# Substitutions in a minibinder against a Pseudomonas CdiA-CT RNase A domain

The surface covered by this binder is mostly helical, with a short loop and the adjoining strand completing the site. It belongs to a bacterial CdiA-CT RNase A domain-containing protein from Pseudomonas, and the sequence used may be just one domain of that protein.

Target sequence: MVKPNGKLSSPTHPLEKHGSDASDGYLEDRVQNELINSKRTGSRIAFNDRAQVEDAIAKTFLIKVQDLNSWLASSPLAGMTKAFLADPGLGNSGRGFEVLTTGGQISKIVRPMPNVNLVLKSDGKRSYMIHTAHPEF

Starting binder sequence: DEFADLVVKITKVLAMPGEEDRETRRRMLREIVRMARELERQGRLPPTLKELVARAEATVRRSQ

Predicted starting complex, target first:
């Protein structure tokens, strides 16, 4: 039986992969599958809960509003992306699992992820959409 | 996405030059307030977003 995929948010929401709906079991399974199937180390992270997601994103926008306006004023082409990395002051924005070596053990991430990486995508009309967002160390 | 649309509109108001049309600012603020009320009914208006709305309101009031 296929394990149910944890719901990240709405099916069309750009935060689906890193949203707060992902279970710890889902994140751990993703790390394990990448290690086993692709021989790759890495991590899978998600925001802690939906309220924290939207709060963290709002705070990141507040911090980056001038940089965002400068980017939009440059008239970026449709589909171009730009990352806005900020510490919204929540202490820890996320949770997840990692494996550091291909022979190593999968472990729960215990060090804080204070940052949010907010990636926006231009609509070509001096506006944008949220492409993705995730917690970051 | 209703959340993303609201944040975009708020950030536009917060970054507008001081000489921007007052009626445009007021219209955008009315839209911001309407969208915020809908998100609040959904339980999706966190304290930081409430603070952003309040800043947009203050910016429009100060530009009159």
């Amino acid at each position: 039986m296929v394990k149910p995929n944890g719901k990240l948010s709405s099916p069309t929401h750009p935060l689906e992969k890193h949203g707060s709906d992902a279970s710890d079991g889902y994140l751990e399974d993703r790390v394990q599958n990448e290690l086993i199937n692709s021989k790759r180390t890495g991590s899978r992270i998600a925001f802690n809960d939906r309220a924290q997601v939207e709060d963290a994103i709002a705070k990141t926008f507040l911090i980056k509003v001038q940089d965002l306006n400068s980017w939009l004023a440059s008239s970026p082409l449709a589909g171009m992306t730009k990352a806005f990395l900020a510490d919204p002051g929540l202490g820890n924005s996320g949770r997840g699992f990692e494996v550091l070596t291909t022979g190593g053990q999968i472990s729960k991430i215990v060090r804080p992820m204070p940052n949010v990486n907010l990636v926006l995508k231009s609509d070509g009309k001096r506006s944008y959409m949220i492409h993705t967002a995730h917690p970051e160390f | 996405d209703e959340f993303a649309d609201l944040v975009v509109k708020i950030t536009k108001v917060l970054a507008m030059p001081g000489e921007e049309d007052r009626e445009t600012r007021r219209r955008m603020l009315r839209e911001i307030v309407r969208m915020a009320r809908e998100l609040e009914r959904q339980g999706r208006l966190p304290p930081t977003l409430k603070e952003l709305v309040a800043r947009a309101e203050a910016t429009v009031r100060r530009s009159q």

The helical part of the site lay between target residues E54 and A73, while R126 and S127 belonged to the loop and Y128 and I130 to the strand. The binder had 64 residues and began without a reliably predicted position on the target. Each design carried one binder substitution and was compared with the baseline, the highest-ranking design up to that point. All structures and effects described here came from computation, and none was measured experimentally.

## P17V

The P17V design ranked level with the starting binder. Replacing this loop proline with valine should have freed the backbone somewhat, but neither version could be placed reliably on the target. The starting binder remained the baseline.

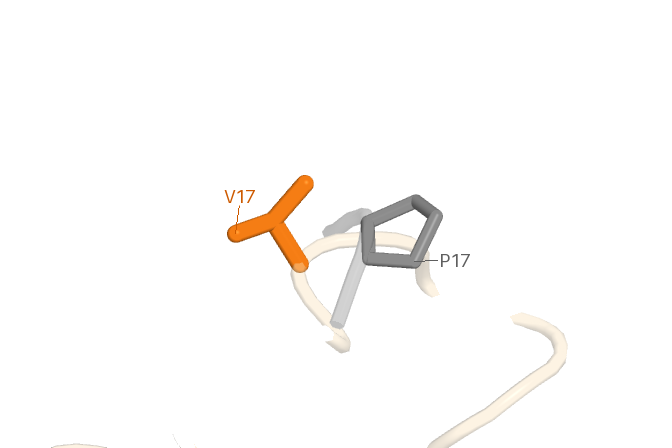
P17V, with the old binder overlaid on the new pose, the old side chain gray and the new one orange; target residues, blue in the close-ups, are too distant to be drawn here. Dashes in these pictures mark polar contacts in a single prediction; the text goes by what most predictions agree on, which may be fewer bonds.

## L52Q

L52Q, in helix 3, also left the rank about the same. Glutamine put a polar amide in place of a hydrophobic side chain, but with the binder's placement uncertain both before and after, the comparison said little about this position. Leucine was retained.

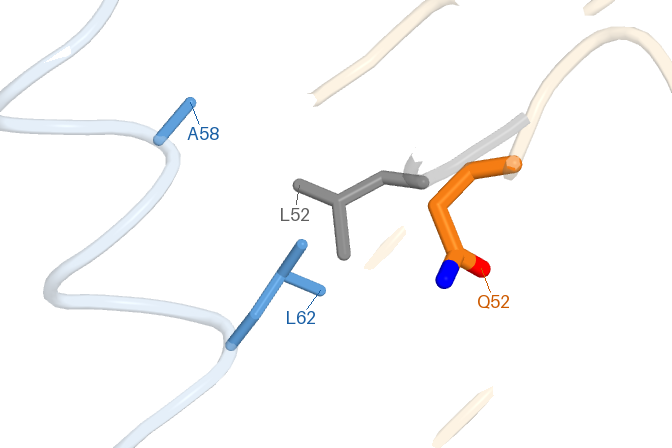
L52Q, shown with target residues A58 and L62.

## F3Y

With F3Y in helix 1, the design ranked lower and was set aside. Tyrosine kept the aromatic ring and added a hydroxyl, which is costly to bury without a partner. Neither model gave dependable contacts against which to check that explanation.

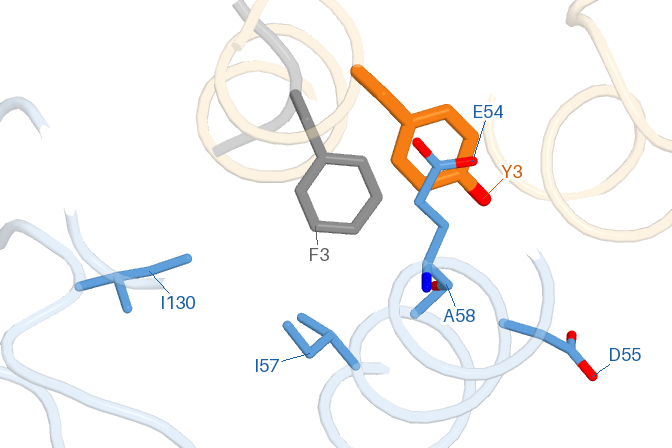
F3Y, shown with target residues E54, D55, I57, A58 and I130.

## V8T

V8T, further along helix 1, ranked lower as well. Threonine is close to valine in shape but exchanges a methyl group for a hydroxyl. The loss may have reflected a need for nonpolar surface here, although the docking was uncertain with either residue. Valine stayed.

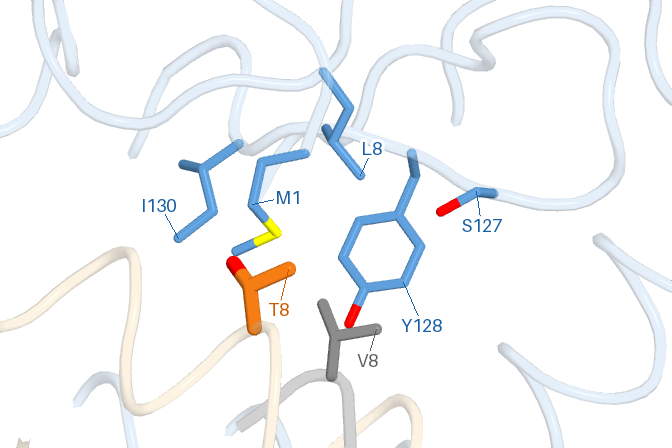
V8T, shown with target residues M1, L8, S127, Y128 and I130.

## V33Q

The V33Q design ranked higher and became the baseline. The binder now had a credible position on the target, yet Q33, in helix 2, made no consistent contact with it, so the contacts did not explain the gain. Glutamine generally suits a helix better than β-branched valine and may have acted through the binder's own fold.

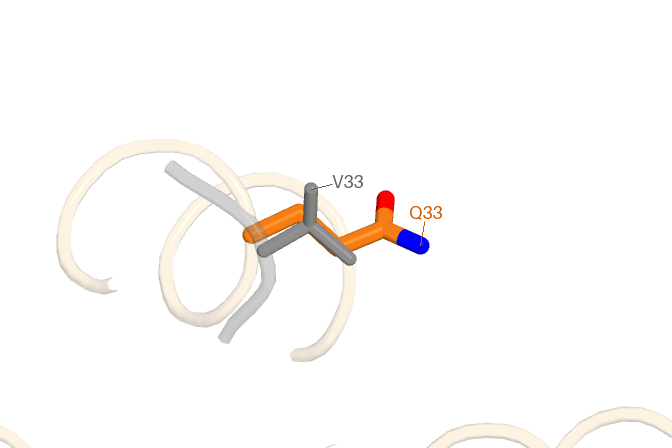
V33Q, with no target residue near enough to be drawn.

## V8A

V8A ranked below the new baseline and was not kept. Binder V8 had rested against the ring of target Y128, and with alanine the complex was no longer predicted reliably. Together with the threonine result, this suggested that both the bulk and the nonpolar character of valine mattered.

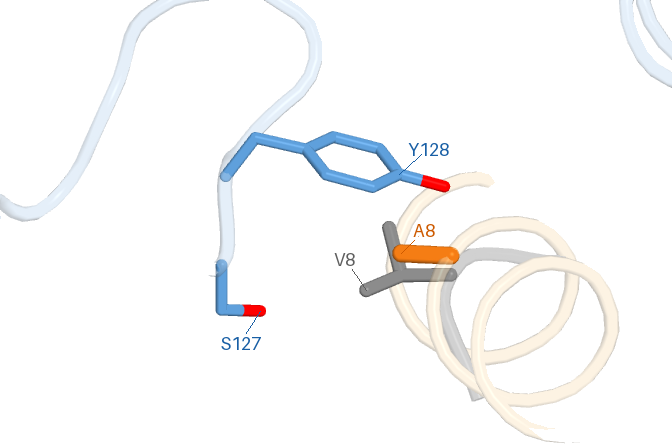
V8A, shown with target residues S127 and Y128.

## D1S

Substituting the binder's first residue, D1S, lowered the rank. The aspartate had no consistent target contact, yet the serine version lost its well-defined placement. No interface contact accounted for this, though a negative charge near the start of a helix can stabilize it. Aspartate was retained.

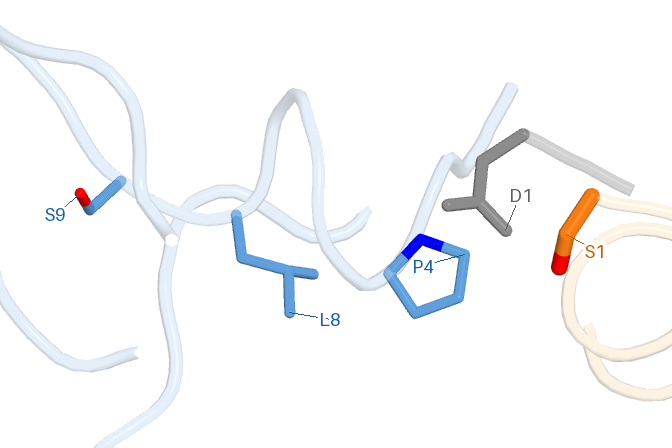
D1S, shown with target residues P4, L8 and S9.

## M16F

M16F, in the loop after helix 1, ranked higher. Whereas methionine had made no lasting contact, phenylalanine lay against target L72, A73 and R126, and binder E19 gained a salt bridge to R126. A rigid, flat ring suits a patch of aliphatic side chains bordered by arginine, and it may have steadied the loop enough for the salt bridge to form. This design, carrying V33Q and M16F, became the baseline.

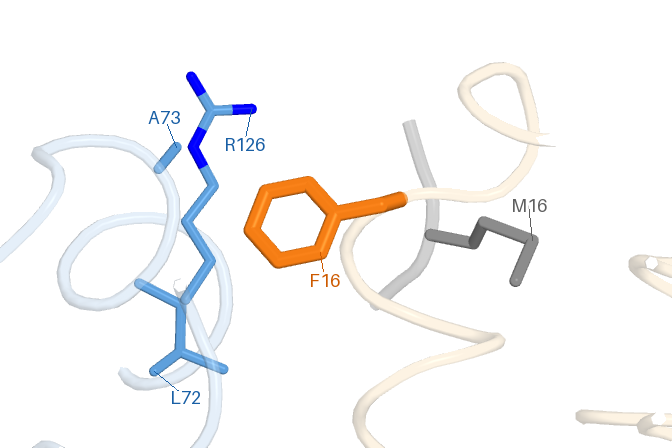
M16F, shown with target residues L72, A73 and R126.

## V8A

Repeated on this baseline, V8A ranked far lower. Binder V8 had again been in contact with target Y128, and shortening it again left the binder without a dependable placement. The added loop contacts apparently could not compensate for less hydrophobic surface against the tyrosine, and valine was kept.

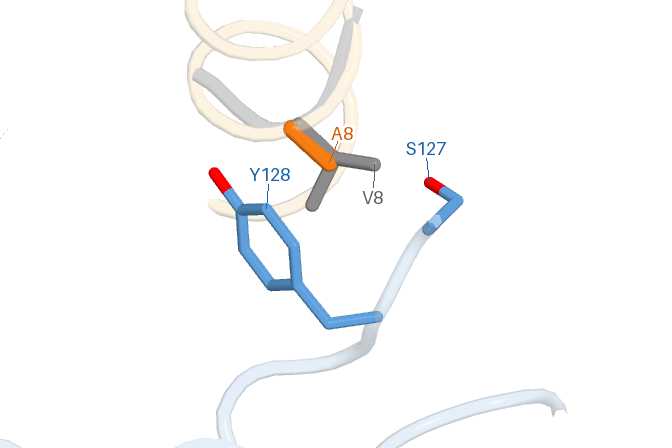
V8A, shown with target residues S127 and Y128.

## V7A

The neighboring substitution, V7A, ranked far lower too. Alanine still touched target F61, as valine had, but binder T11, one helical turn away, lost its packing against target Y128. The larger valine may have held helix 1 at the height or angle needed to meet both aromatic residues. The baseline was unchanged.

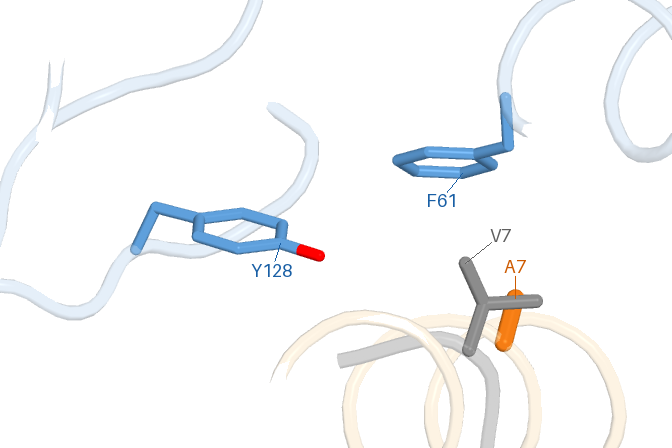
V7A, shown with target residues F61 and Y128.

## A15L

A15L, at the end of helix 1, made little difference to the rank. Leucine kept alanine's contact with target N69 and also reached target L68. However, binder L14 lost target V65, binder F16 lost target A73, and binder L52 lost target L62. The extra bulk seemed to shift the binder, trading a local gain for losses elsewhere, and alanine was retained.

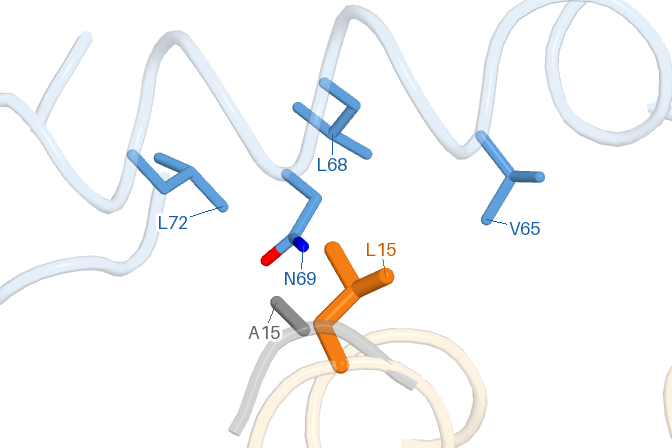
A15L, shown with target residues V65, L68, N69 and L72.

## R44N

The rank fell sharply with R44N. Binder R44, in the loop before helix 3, had formed a salt bridge with target E54, and the asparagine design could not be docked with confidence. Being shorter and neutral, asparagine could supply neither the reach nor the charge of arginine, which probably removed an anchor at this end of the site. Arginine stayed.

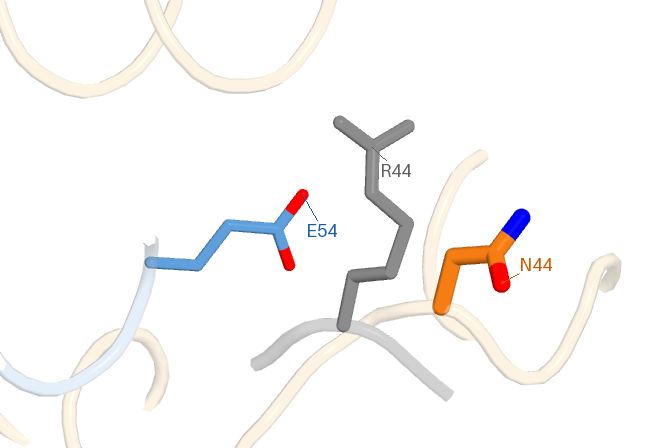
R44N, shown with target residue E54.

## F3Y

On the current baseline, F3Y ranked far lower and was again discarded. Binder F3 had nestled against target E54, I57 and A58, whereas the tyrosine version had no trustworthy placement. The ring's surroundings were largely nonpolar, so the hydroxyl may have been crowded or buried without a hydrogen bond. That would also fit the earlier loss with this substitution.

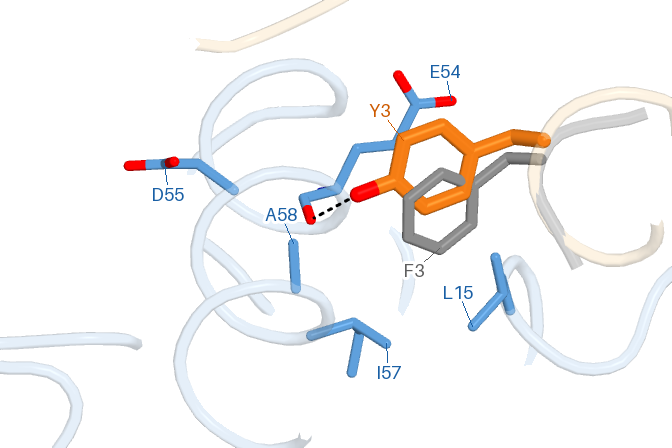
F3Y, shown with target residues L15, E54, D55, I57 and A58.

## E51D

E51D, in helix 3, ranked lower. Binder E51 had leaned on target L62, while aspartate made no consistent target contact. Since the charge was conserved, the likely cause was the missing methylene group, as even a charged residue can meet a leucine with its hydrocarbon stem. Aspartate is also less favorable in a helix. Glutamate was kept.

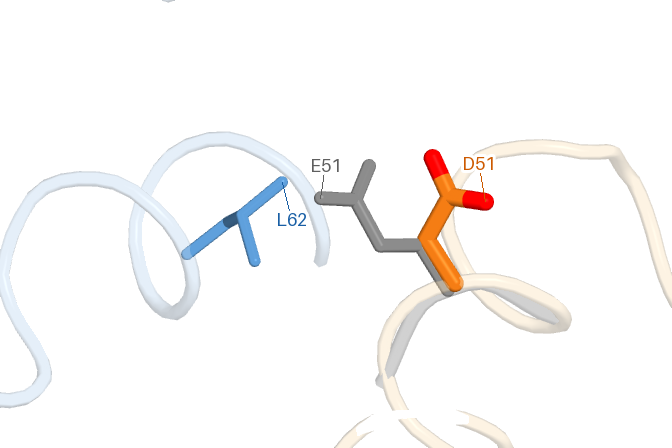
E51D, shown with target residue L62.

## F16E

The F16E design ranked far below the baseline. It gave up the ring that had covered target L72, A73 and R126, and the binder's position became uncertain. Although glutamate could in principle pair with R126, the order of phenylalanine, methionine and glutamate suggested that this spot favored broad nonpolar contact over complementary charge. Phenylalanine remained.

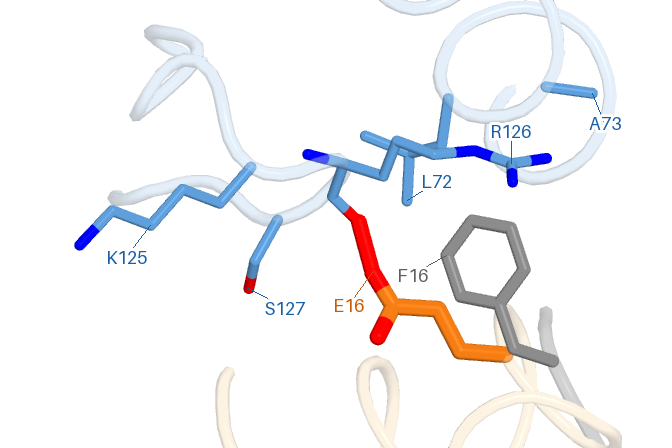
F16E, shown with target residues L72, A73, K125, R126 and S127.

## L52N

L52N ranked far lower and was not carried forward. Binder L52 had sat against target A58 and L62, and with asparagine no reliable complex emerged. A short, polar side chain with low helix propensity was probably a poor match for this hydrophobic patch. Glutamine, also polar, had made little difference earlier, but that comparison involved a binder with no settled interface to lose.

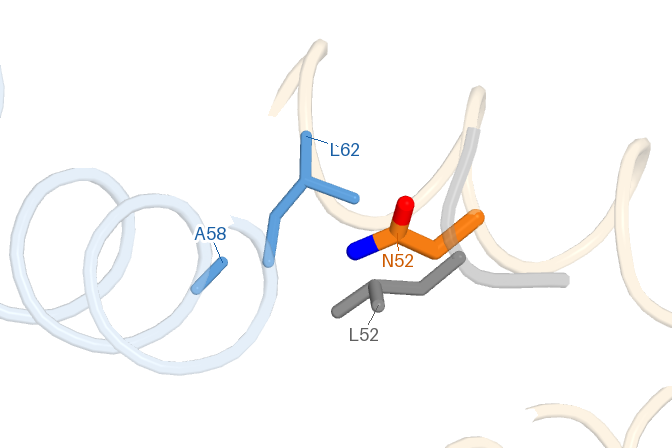
L52N, shown with target residues A58 and L62.

## E51Y

With E51Y, the design ranked lower. Tyrosine preserved the contact with target L62, but binder R55 lost its own contact with that leucine, and binder L14 parted from target V65. The ring may have displaced its neighbors. As both the shorter aspartate and the bulkier tyrosine had lowered the rank, glutamate appeared to be about the right size, and it was retained.

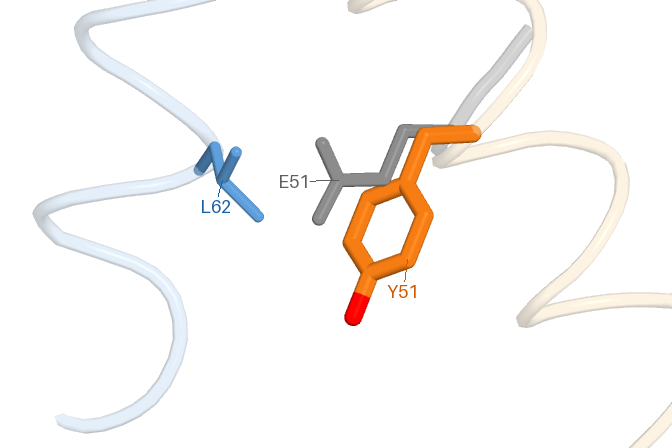
E51Y, shown with target residue L62.

## T48G

T48G, near the start of helix 3, ranked higher. Threonine had hydrogen-bonded to target D55 and touched target A58 and K59. Glycine gave up that packing but bonded to D55 through its backbone. Binder P46 gained contacts with target E54 and D55, and binder L52 reached target F61, while binder F16 lost target A73. Removing the side chain probably let helix 3 settle closer to the target. The design became the baseline, adding T48G to V33Q and M16F.

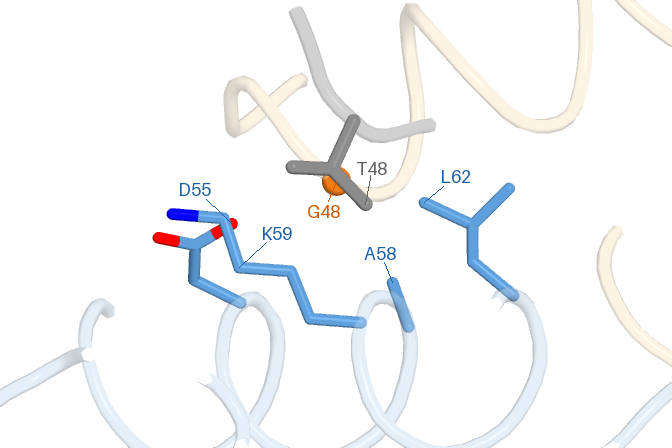
T48G, shown with target residues D55, A58, K59 and L62.

## E20M

E20M ranked about the same as the baseline. Neither glutamate nor methionine at this binder loop position engaged the target consistently. Binder F16 regained its contact with target A73, but with no clear benefit, and the substitution was not kept.

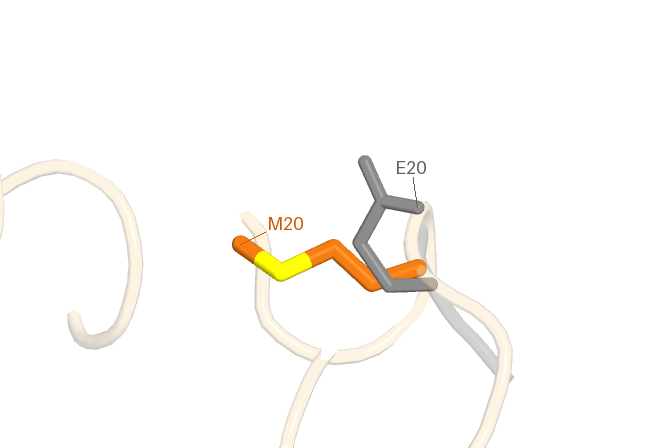
E20M, with no target residue near enough to be drawn.

## The resulting design

The highest-ranking design carried M16F, V33Q and T48G. It ranked far higher than the starting binder, and its interface was predicted with confidence.

Final binder sequence: DEFADLVVKITKVLAFPGEEDRETRRRMLREIQRMARELERQGRLPPGLKELVARAEATVRRSQ

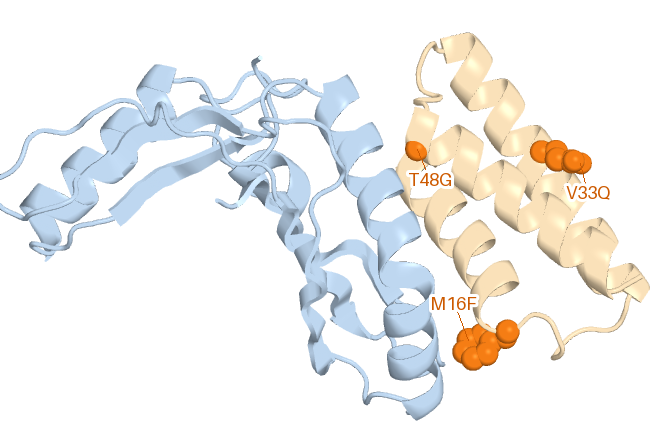
The whole final complex, with the target pale blue, the binder pale orange and the side chains that differ from the start as orange spheres.

## What the predictions favored on this target

The predictions favored a hydrophobic center supplied by binder helices 1 and 3. In helix 1, F3 lay against target E54, I57 and A58, V7 against target F61, and V8 against target Y128. These positions preferred an unmodified phenyl ring and two valines, and the added hydroxyls or truncations tried there all ranked lower. Binder T11 met target F61, L68 and Y128 and hydrogen-bonded to the tyrosine, while binder L14 covered target V65, although neither was varied. Enlarging binder A15, beside target N69, brought no net gain.

In helix 3, binder position 52 favored leucine over asparagine against target A58, F61 and L62. Binder E51 and R55 both rested on target L62, with position 51 preferring the long, slender glutamate. At binder position 48, glycine appeared to allow a close approach and a backbone hydrogen bond to target D55.

A salt bridge lay at each end of the interface. Binder R44 paired with target E54, and the models favored keeping its long, positive side chain. Binder E19 paired with target R126, beside an aromatic residue at binder position 16 that covered target L72 and R126. Binder Q33 and D1 were also preferred for reasons the contacts did not explain, even though D1 ended near the like charge of target E54.

The changes the predictions disfavored were added polarity against the hydrophobic patches, shortened side chains facing target F61, L62 and Y128, loss of the charge opposite target E54, and bulk that cost neighboring residues their contacts.